A nanobody against a bacterial ArsR-type helix-turn-helix domain

The surface this nanobody covered ran from the acidic end of a helix, through a short loop and across neighbouring strands, to the leucine-bearing face of another helix. It belonged to a bacterial HTH arsR-type domain-containing protein. All structures and outcomes here were computed, and none was measured in an experiment.

Target sequence: MPELDPIIHAPNRLRICAMLATSAELDFRLLKAQLDVSDSVLSKQLKALEDANYIEAKKRSYNGRPRTWVSLTDLGQLAFNNHVAALKSIINND

Starting nanobody: QVQLQESGGGLVQAGGSLRLSCAASGTDLSKKTVGWYRQAPGKEREFVATILTSGGAVYADSVKGRFTISRDNAKNTVYLQMNSLKPEDTAVYYCAVYKRGKRDPDYWGQGTQVTVSS

In silico complex, binder last:
């Protein structure tokens, strides 16, 4: 039985991974707006994902302003897919 | 300077087991994501397994249930226990270490040959 991923299985980190799985790349401001959290809360969630190599964050200039862009790594995508399978297994086994 | 040394490879019959080791110097493996990759002749290097700093593991579908990655922090060593080996597991196995927040591993060992005979 696949096990839940404790890094992904947190409310905000699950939402971050789900958003990134459907989009190639999202900027920090969009993630913050969708999650409705402070900068510090979002930064903490992204740090946990970065520490696991599940995401990559790159700074790029946009209209003369620095922006942080976030994407899933191949490892992150695989871990998210496994986590979703584990959730489905738990739900279906009941 | 980061140095990774794999060991434990060899020739084994199908259905057999091997345990690979990756000993590190110049980096603390307890603070890094560590992975195993493999490359068969004429094929691209492919992902096998990773172990996260949290102790969680991620496996390729082809090895789930047969391979187990683990870490011994006191020895600064990561292991790959390979059970129920198949001829298609024949490859050079590489230990790899990620830097924080990187998409791909930054450091690689020299590799250890695993050959599974039918």
């Amino acid at each position: 039985m696949p096990e839940l991923d404790p890094i992904i299985h947190a409310p905000n980190r699950l939402r971050i991974c789900a958003m990134l799985a459907t989009s190639a790349e999202l900027d920090f401001r969009l993630l913050k707006a969708q999650l409705d959290v402070s900068d510090s809360v979002l930064s903490k969630q992204l740090k946990a994902l970065e520490d696991a190599n599940y995401i990559e964050a790159k700074k790029r200039s946009y209209n003369g302003r620095p922006r942080t862009w976030v994407s899933l790594t191949d490892l992150g995508q695989l871990a998210f897919n496994n986590h979703v399978a584990a959730l489905k297994s738990i739900i279906n086994n009941d | 300077q980061v140095q990774l040394q794999e060991s434990g490879g060899g020739l084994v019959q199908a259905g057999g087991s091997l345990r690979l080791s990756c000993a590190a110097s110049g980096t603390d493996l307890s603070k890094k994501t560590v992975g195993w990759y493999r490359q068969a002749p004429g094929k691209e290097r492919e992902f096998v397994a990773t172990i996260l700093t949290s102790g969680g593991a991620v496996y390729a579908d082809s090895v789930k249930g047969r391979f187990t990655i683990s870490r011994d922090n006191a020895k600064n060593t990561v292991y790959l226990q390979m059970n129920s080996l198949k001829p298609e597991d024949t490859a050079v196995y590489y230990c790899a270490v990620y830097k924080r927040g990187k998409r791909d591993p930054d450091y690689w060992g020299q590799g250890t040959q695993v050959t599974v005979s039918s």

Residues are numbered sequentially along each chain, without an antibody numbering scheme. Swaps were always in the nanobody, and each candidate was built on and compared with the current lead, initially the starting design.

The first candidate was L52Y in CDR2, where leucine rested against target A52 and Y54. Predicted binding was reduced. Tyrosine kept Y54 and reached target I7 but lost A52, so the larger ring may have fitted less snugly.

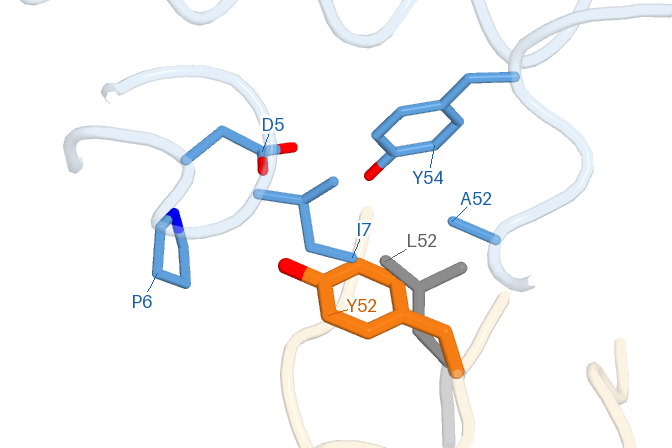
L52Y near target I7, A52 and Y54, with the old side chain gray, the new one orange and target residues blue. Only one of the repeated predictions is pictured each time, with dashes for its possible hydrogen bonds; the text goes by what most predictions agree on, which may be fewer bonds.

Next came Y98R in CDR3, replacing a ring that lay against target N53. The calculation strongly disfavored it. The model could not place this nanobody reliably, leaving no contacts to explain why.

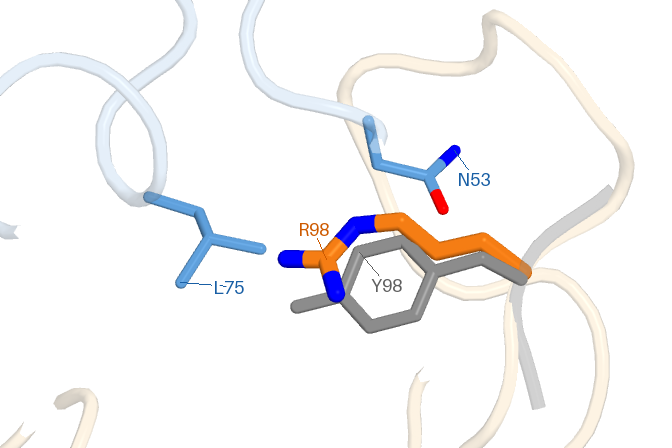
Y98R beside target N53 and L75.

The following candidate combined T50Y, L52M and R103Q. T50 touched target L75, and L52 touched target A52 and Y54. R103 formed a salt bridge with target E56, hydrogen-bonded to S71 and the L72 backbone, and leaned on T73. By the model, binding became far less likely. No dependable pose emerged, and no swap could be blamed individually.

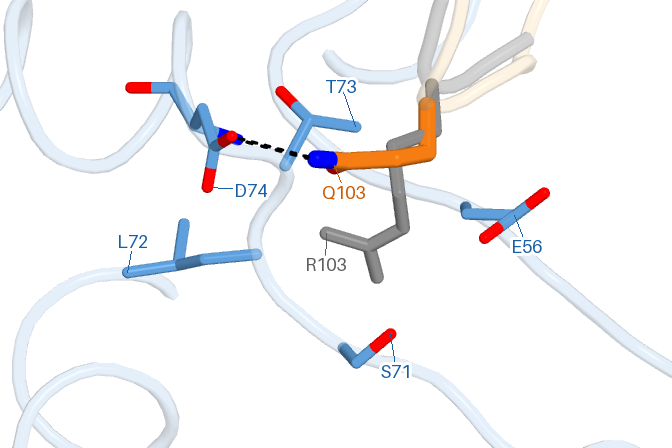
R103Q with target E56, S71, L72 and T73.

D104N changed a CDR3 residue with no lasting target contact. Predicted binding improved, and this became the current lead. Asparagine made no lasting contact either. Removing a negative charge near an acidic surface may have helped, but the contacts did not show a cause.

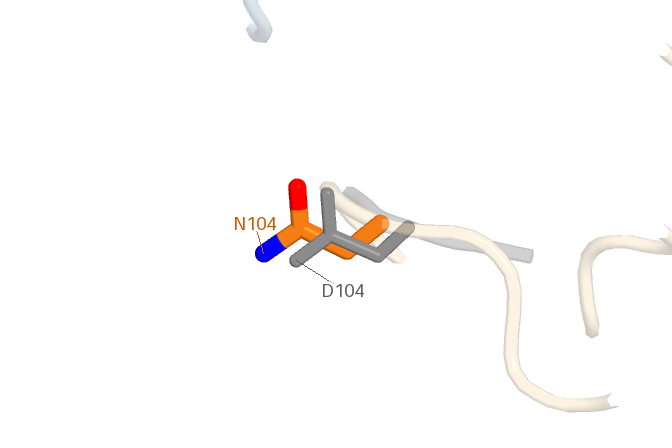
D104N, with no target residue close enough to draw.

R100K, K102R and R103K then exchanged basic residues in CDR3. R100 formed salt bridges with target E50 and D51, though near the positive K47. The K102 backbone bonded to target N53, and R103 held its network around target E56. Predicted binding fell sharply. The backbone bond survived, but K100 merely touched D51, and K103 touched E56 and T73 without its polar bonds. Charge alone apparently did not replace arginine's branched, hydrogen-bonding tip, although the swaps were not separated.

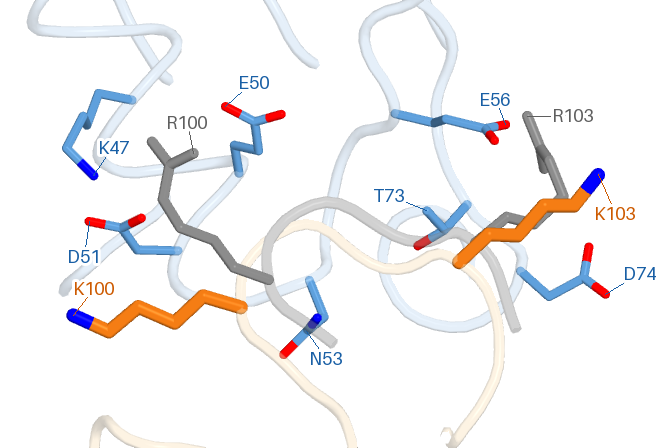
R103K and R100K with target E50, D51, E56 and T73.

V58G removed a CDR2 side chain that sat against target L75 and L78. This was expected to hurt badly. The pose became uncertain, plausibly because glycine left those leucines uncovered and loosened the backbone.

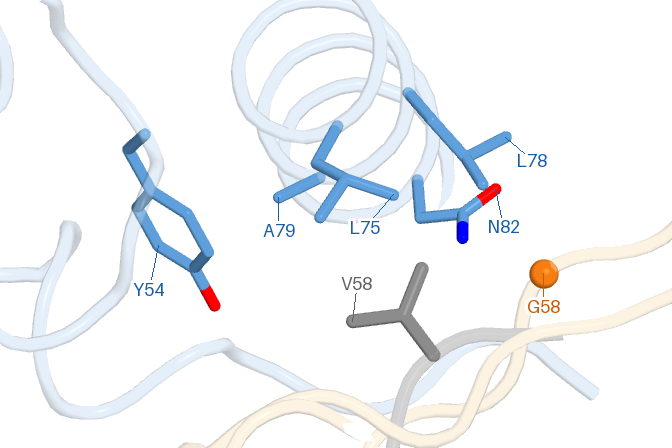
V58G opposite target L75 and L78.

Y98R was tried on the lead carrying N104, where tyrosine still met target N53. Again it was heavily disfavored by the calculation. Arginine kept the N53 contact, so the contacts did not explain the loss.

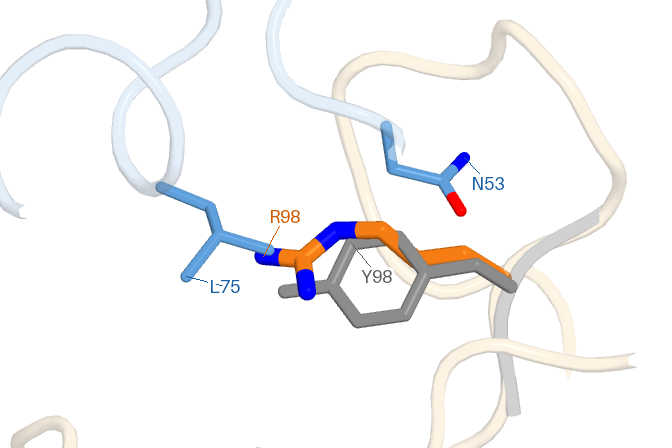
Y98R with target N53 and L75.

K102A shortened a residue whose backbone hydrogen-bonded to target N53. Predicted binding was essentially unchanged, and the lead stayed. Alanine made the same bond, suggesting that the lysine side chain added little.

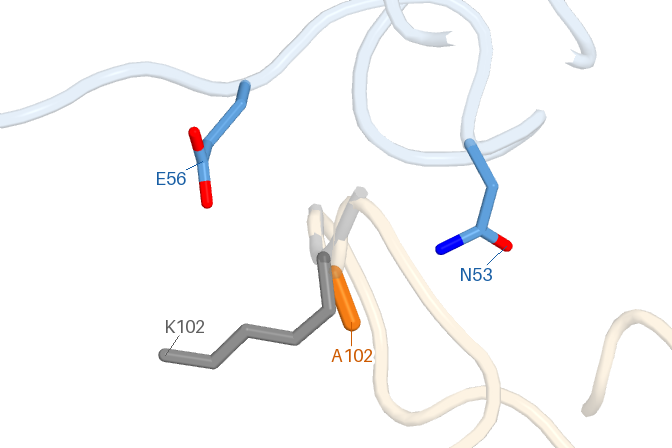
K102A near target N53 and E56.

V58I, R100K and G101R came together. V58 covered target L75 and L78, R100 paired with target E50 and D51, and G101 bonded to target E50 backbone to backbone. The model rated this candidate much less likely to bind. Isoleucine added target Y54 and A79, but K100 only grazed N53, while R101 lost the backbone bond and approached the like-charged target K47. Disruption in CDR3 may have outweighed any gain in packing.

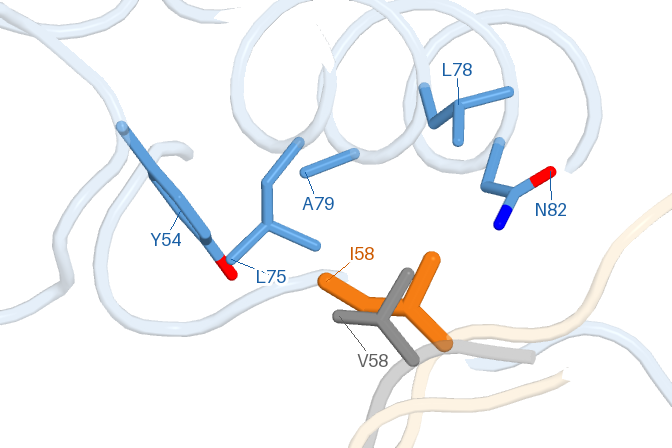
V58I among target Y54, L75, L78 and A79.

Another candidate carried T50A, Y59W and Y98Q. T50 lay against target L75, Y59 brushed target L78 and N82, and Y98 met target N53. Predicted binding was greatly reduced. Alanine scarcely reached L75, tryptophan stayed peripheral, and glutamine retained N53. Thinner cover over L75 was one possible cause among the combined changes.

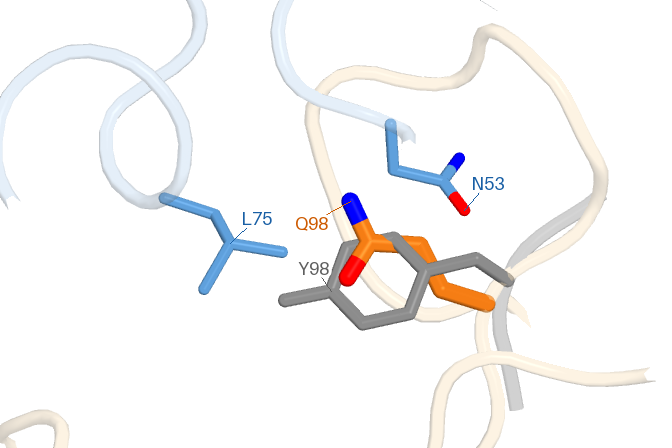
Y98Q beside target N53 and L75.

R100D reversed the charge that paired with target E50 and D51. The calculation disfavored it by a wide margin. The salt bridges vanished and aspartate sat close to D51, so attraction had probably turned into repulsion.

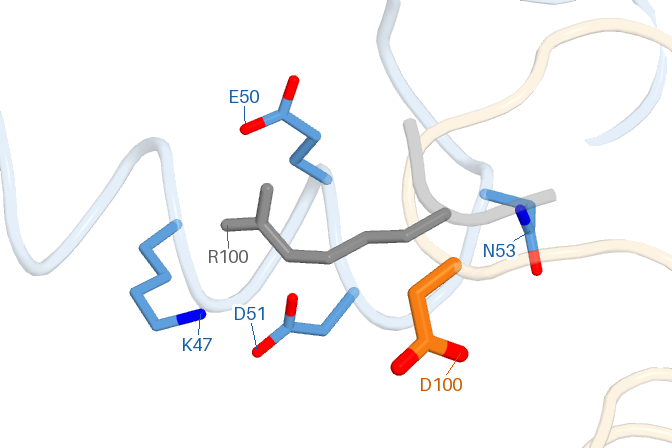
R100D near target K47, E50 and D51.

In CDR1, T33N replaced a threonine that hydrogen-bonded to target N53. This swap was expected to help, and it joined the current lead. Asparagine kept that bond and added one to the target D51 backbone, while the nanobody's V58 gained target Y54. The amide's longer reach likely suited the backbone groups exposed at the helix end.

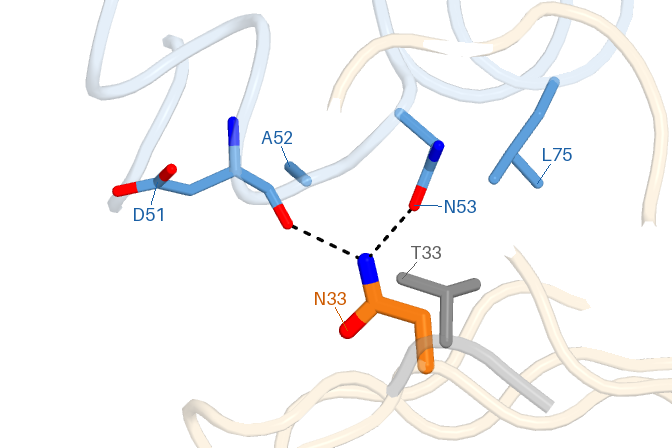
T33N with target D51, A52 and N53.

S54N, G56F and K99L followed. In CDR2, S54 grazed target I7 and G56 had no persistent contact; in CDR3, the K99 backbone bonded to target N53. The calculation favored the combination, and all were carried forward. F56 spread over target E3, L4, D5 and P6, N54 remained marginal, and L99 kept the backbone bond. N33 also gained a bond to the target A52 backbone, though R100 and R103 each gave up some contact. The ring's new packing against the target's N-terminal loop was the likeliest contributor, but no candidate isolated it.

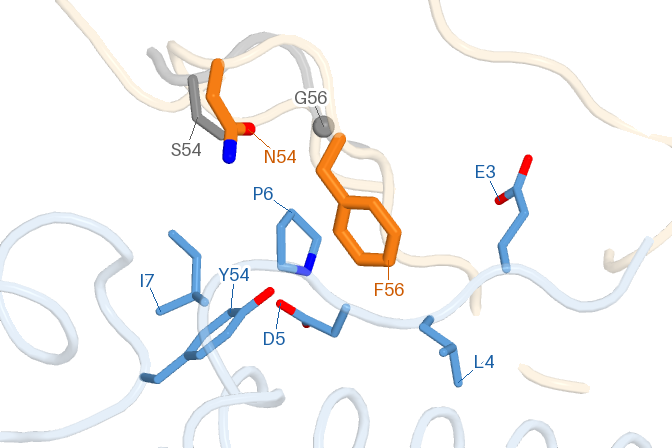
G56F and S54N along target E3, L4, D5, P6 and I7.

R100S replaced an arginine that now formed its salt bridge with target D51 alone, still near K47. Predicted binding held about level, and the lead was retained. Serine hydrogen-bonded to D51. That bond, with relief from K47, may have offset the lost salt bridge, whereas aspartate had brought a clashing charge.

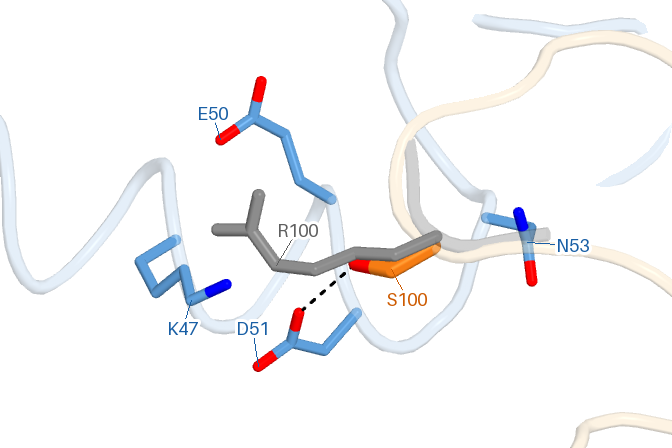
R100S near target K47 and D51.

T50E altered the threonine resting on target L75. Binding was much less likely, by the model. Glutamate still touched L75, but N33 lost its bond to target A52, and the nanobody's L52 lost target Y54. A charge against leucine was probably costly and unsettled its neighbours.

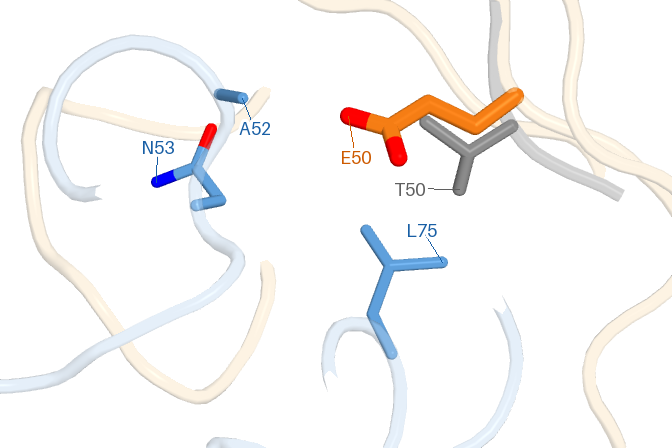
T50E with target A52, N53 and L75.

N33P, Y59I and G101E were then combined. N33 bonded to target D51, A52 and N53, the Y59 backbone to target N82, and G101 to the target E50 backbone. Predicted binding dropped steeply, and no trustworthy pose was found. Proline could not supply the amide's bonds, and glutamate may have been repelled by E50, but their shares were unknown.

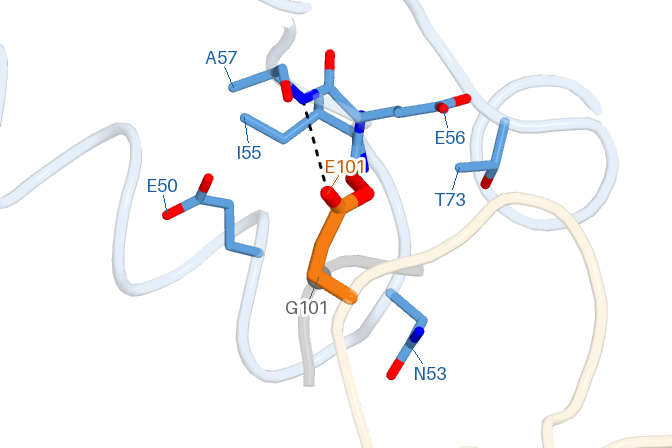
G101E near target E50, N53 and E56.

Y98R returned on the lead now carrying N33, N54, F56 and L99, with tyrosine still against target N53. This time predicted binding was about unchanged, and the lead stood. Arginine touched both N53 and target L75. Its effect apparently depended on the surrounding design, with the broader interface perhaps more forgiving.

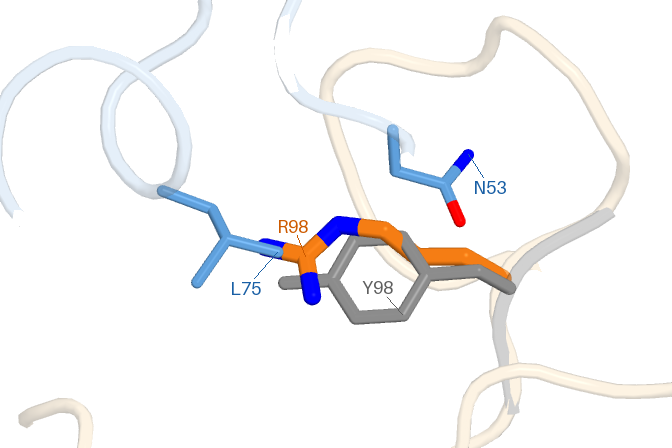
Y98R alongside target N53 and L75.

F56Y, Y98R and G101D made up another candidate. F56 covered target E3 through P6, Y98 met target N53, and G101 bonded to the target E50 backbone. Together they were expected to hurt severely. Y56 lost L4, R98 kept N53, and D101 had no stable contact; N33 and L99 also lost bonds to target A52 and N53, respectively. Since Y98R alone was tolerated on this lead, suspicion fell on the other swaps, especially aspartate beside an acidic patch.

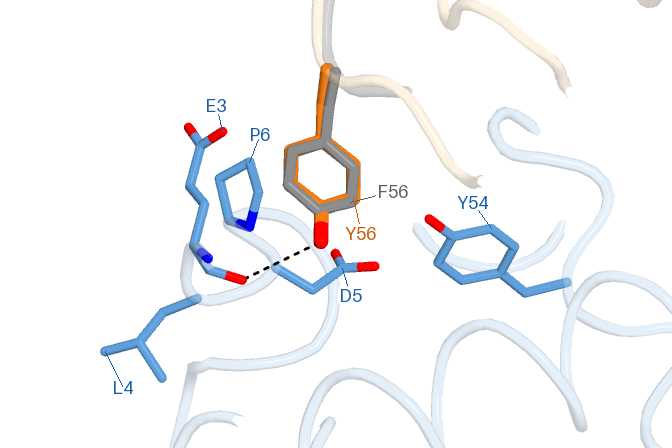
F56Y against target E3, L4, D5 and P6.

Y98F removed the hydroxyl from the ring lying against target N53. The calculation showed no clear preference, so tyrosine stayed. Phenylalanine kept the contact, suggesting that the hydroxyl was dispensable.

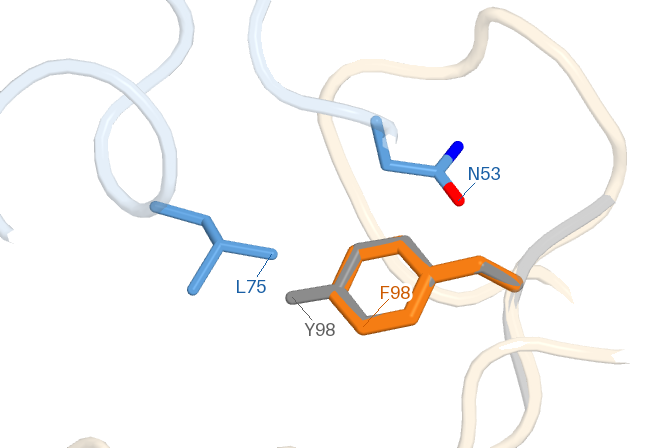
Y98F next to target N53 and L75.

The best design overall carried T33N, S54N, G56F, K99L and D104N. Its predicted binding was greatly improved over the start, and its interface was modelled with confidence.

Final nanobody: QVQLQESGGGLVQAGGSLRLSCAASGTDLSKKNVGWYRQAPGKEREFVATILTNGFAVYADSVKGRFTISRDNAKNTVYLQMNSLKPEDTAVYYCAVYLRGKRNPDYWGQGTQVTVSS

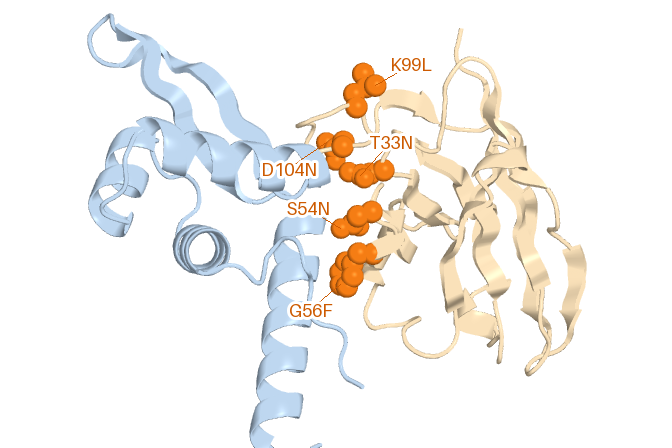
The final complex, with the target pale blue, the nanobody pale orange and side chains changed from the start as orange spheres.

The predictions favored uncharged cover for the target's L75, L78 and Y54, supplied by the nanobody's framework F47 and its T50, L52 and V58. They favored an amide at nanobody position 33 for the target's D51 to N53 stretch, and a design with phenylalanine at 56 against the N-terminal loop. In CDR3, the preferred design kept glycine at 101 for its backbone bond and arginine at 103 for target E56, S71 and L72, although neither was tested alone. Neutral asparagine was preferred to aspartate at 104.

Nanobody positions 99 and 102 bonded through their backbones and accepted nonpolar side chains. Position 100 accepted arginine or serine facing target D51, and an aromatic ring was the more dependable choice at 98. The calculations argued against acidic side chains facing target E50, D51 or L75, against tyrosine at nanobody position 52, and against stripping away the side chain at 58.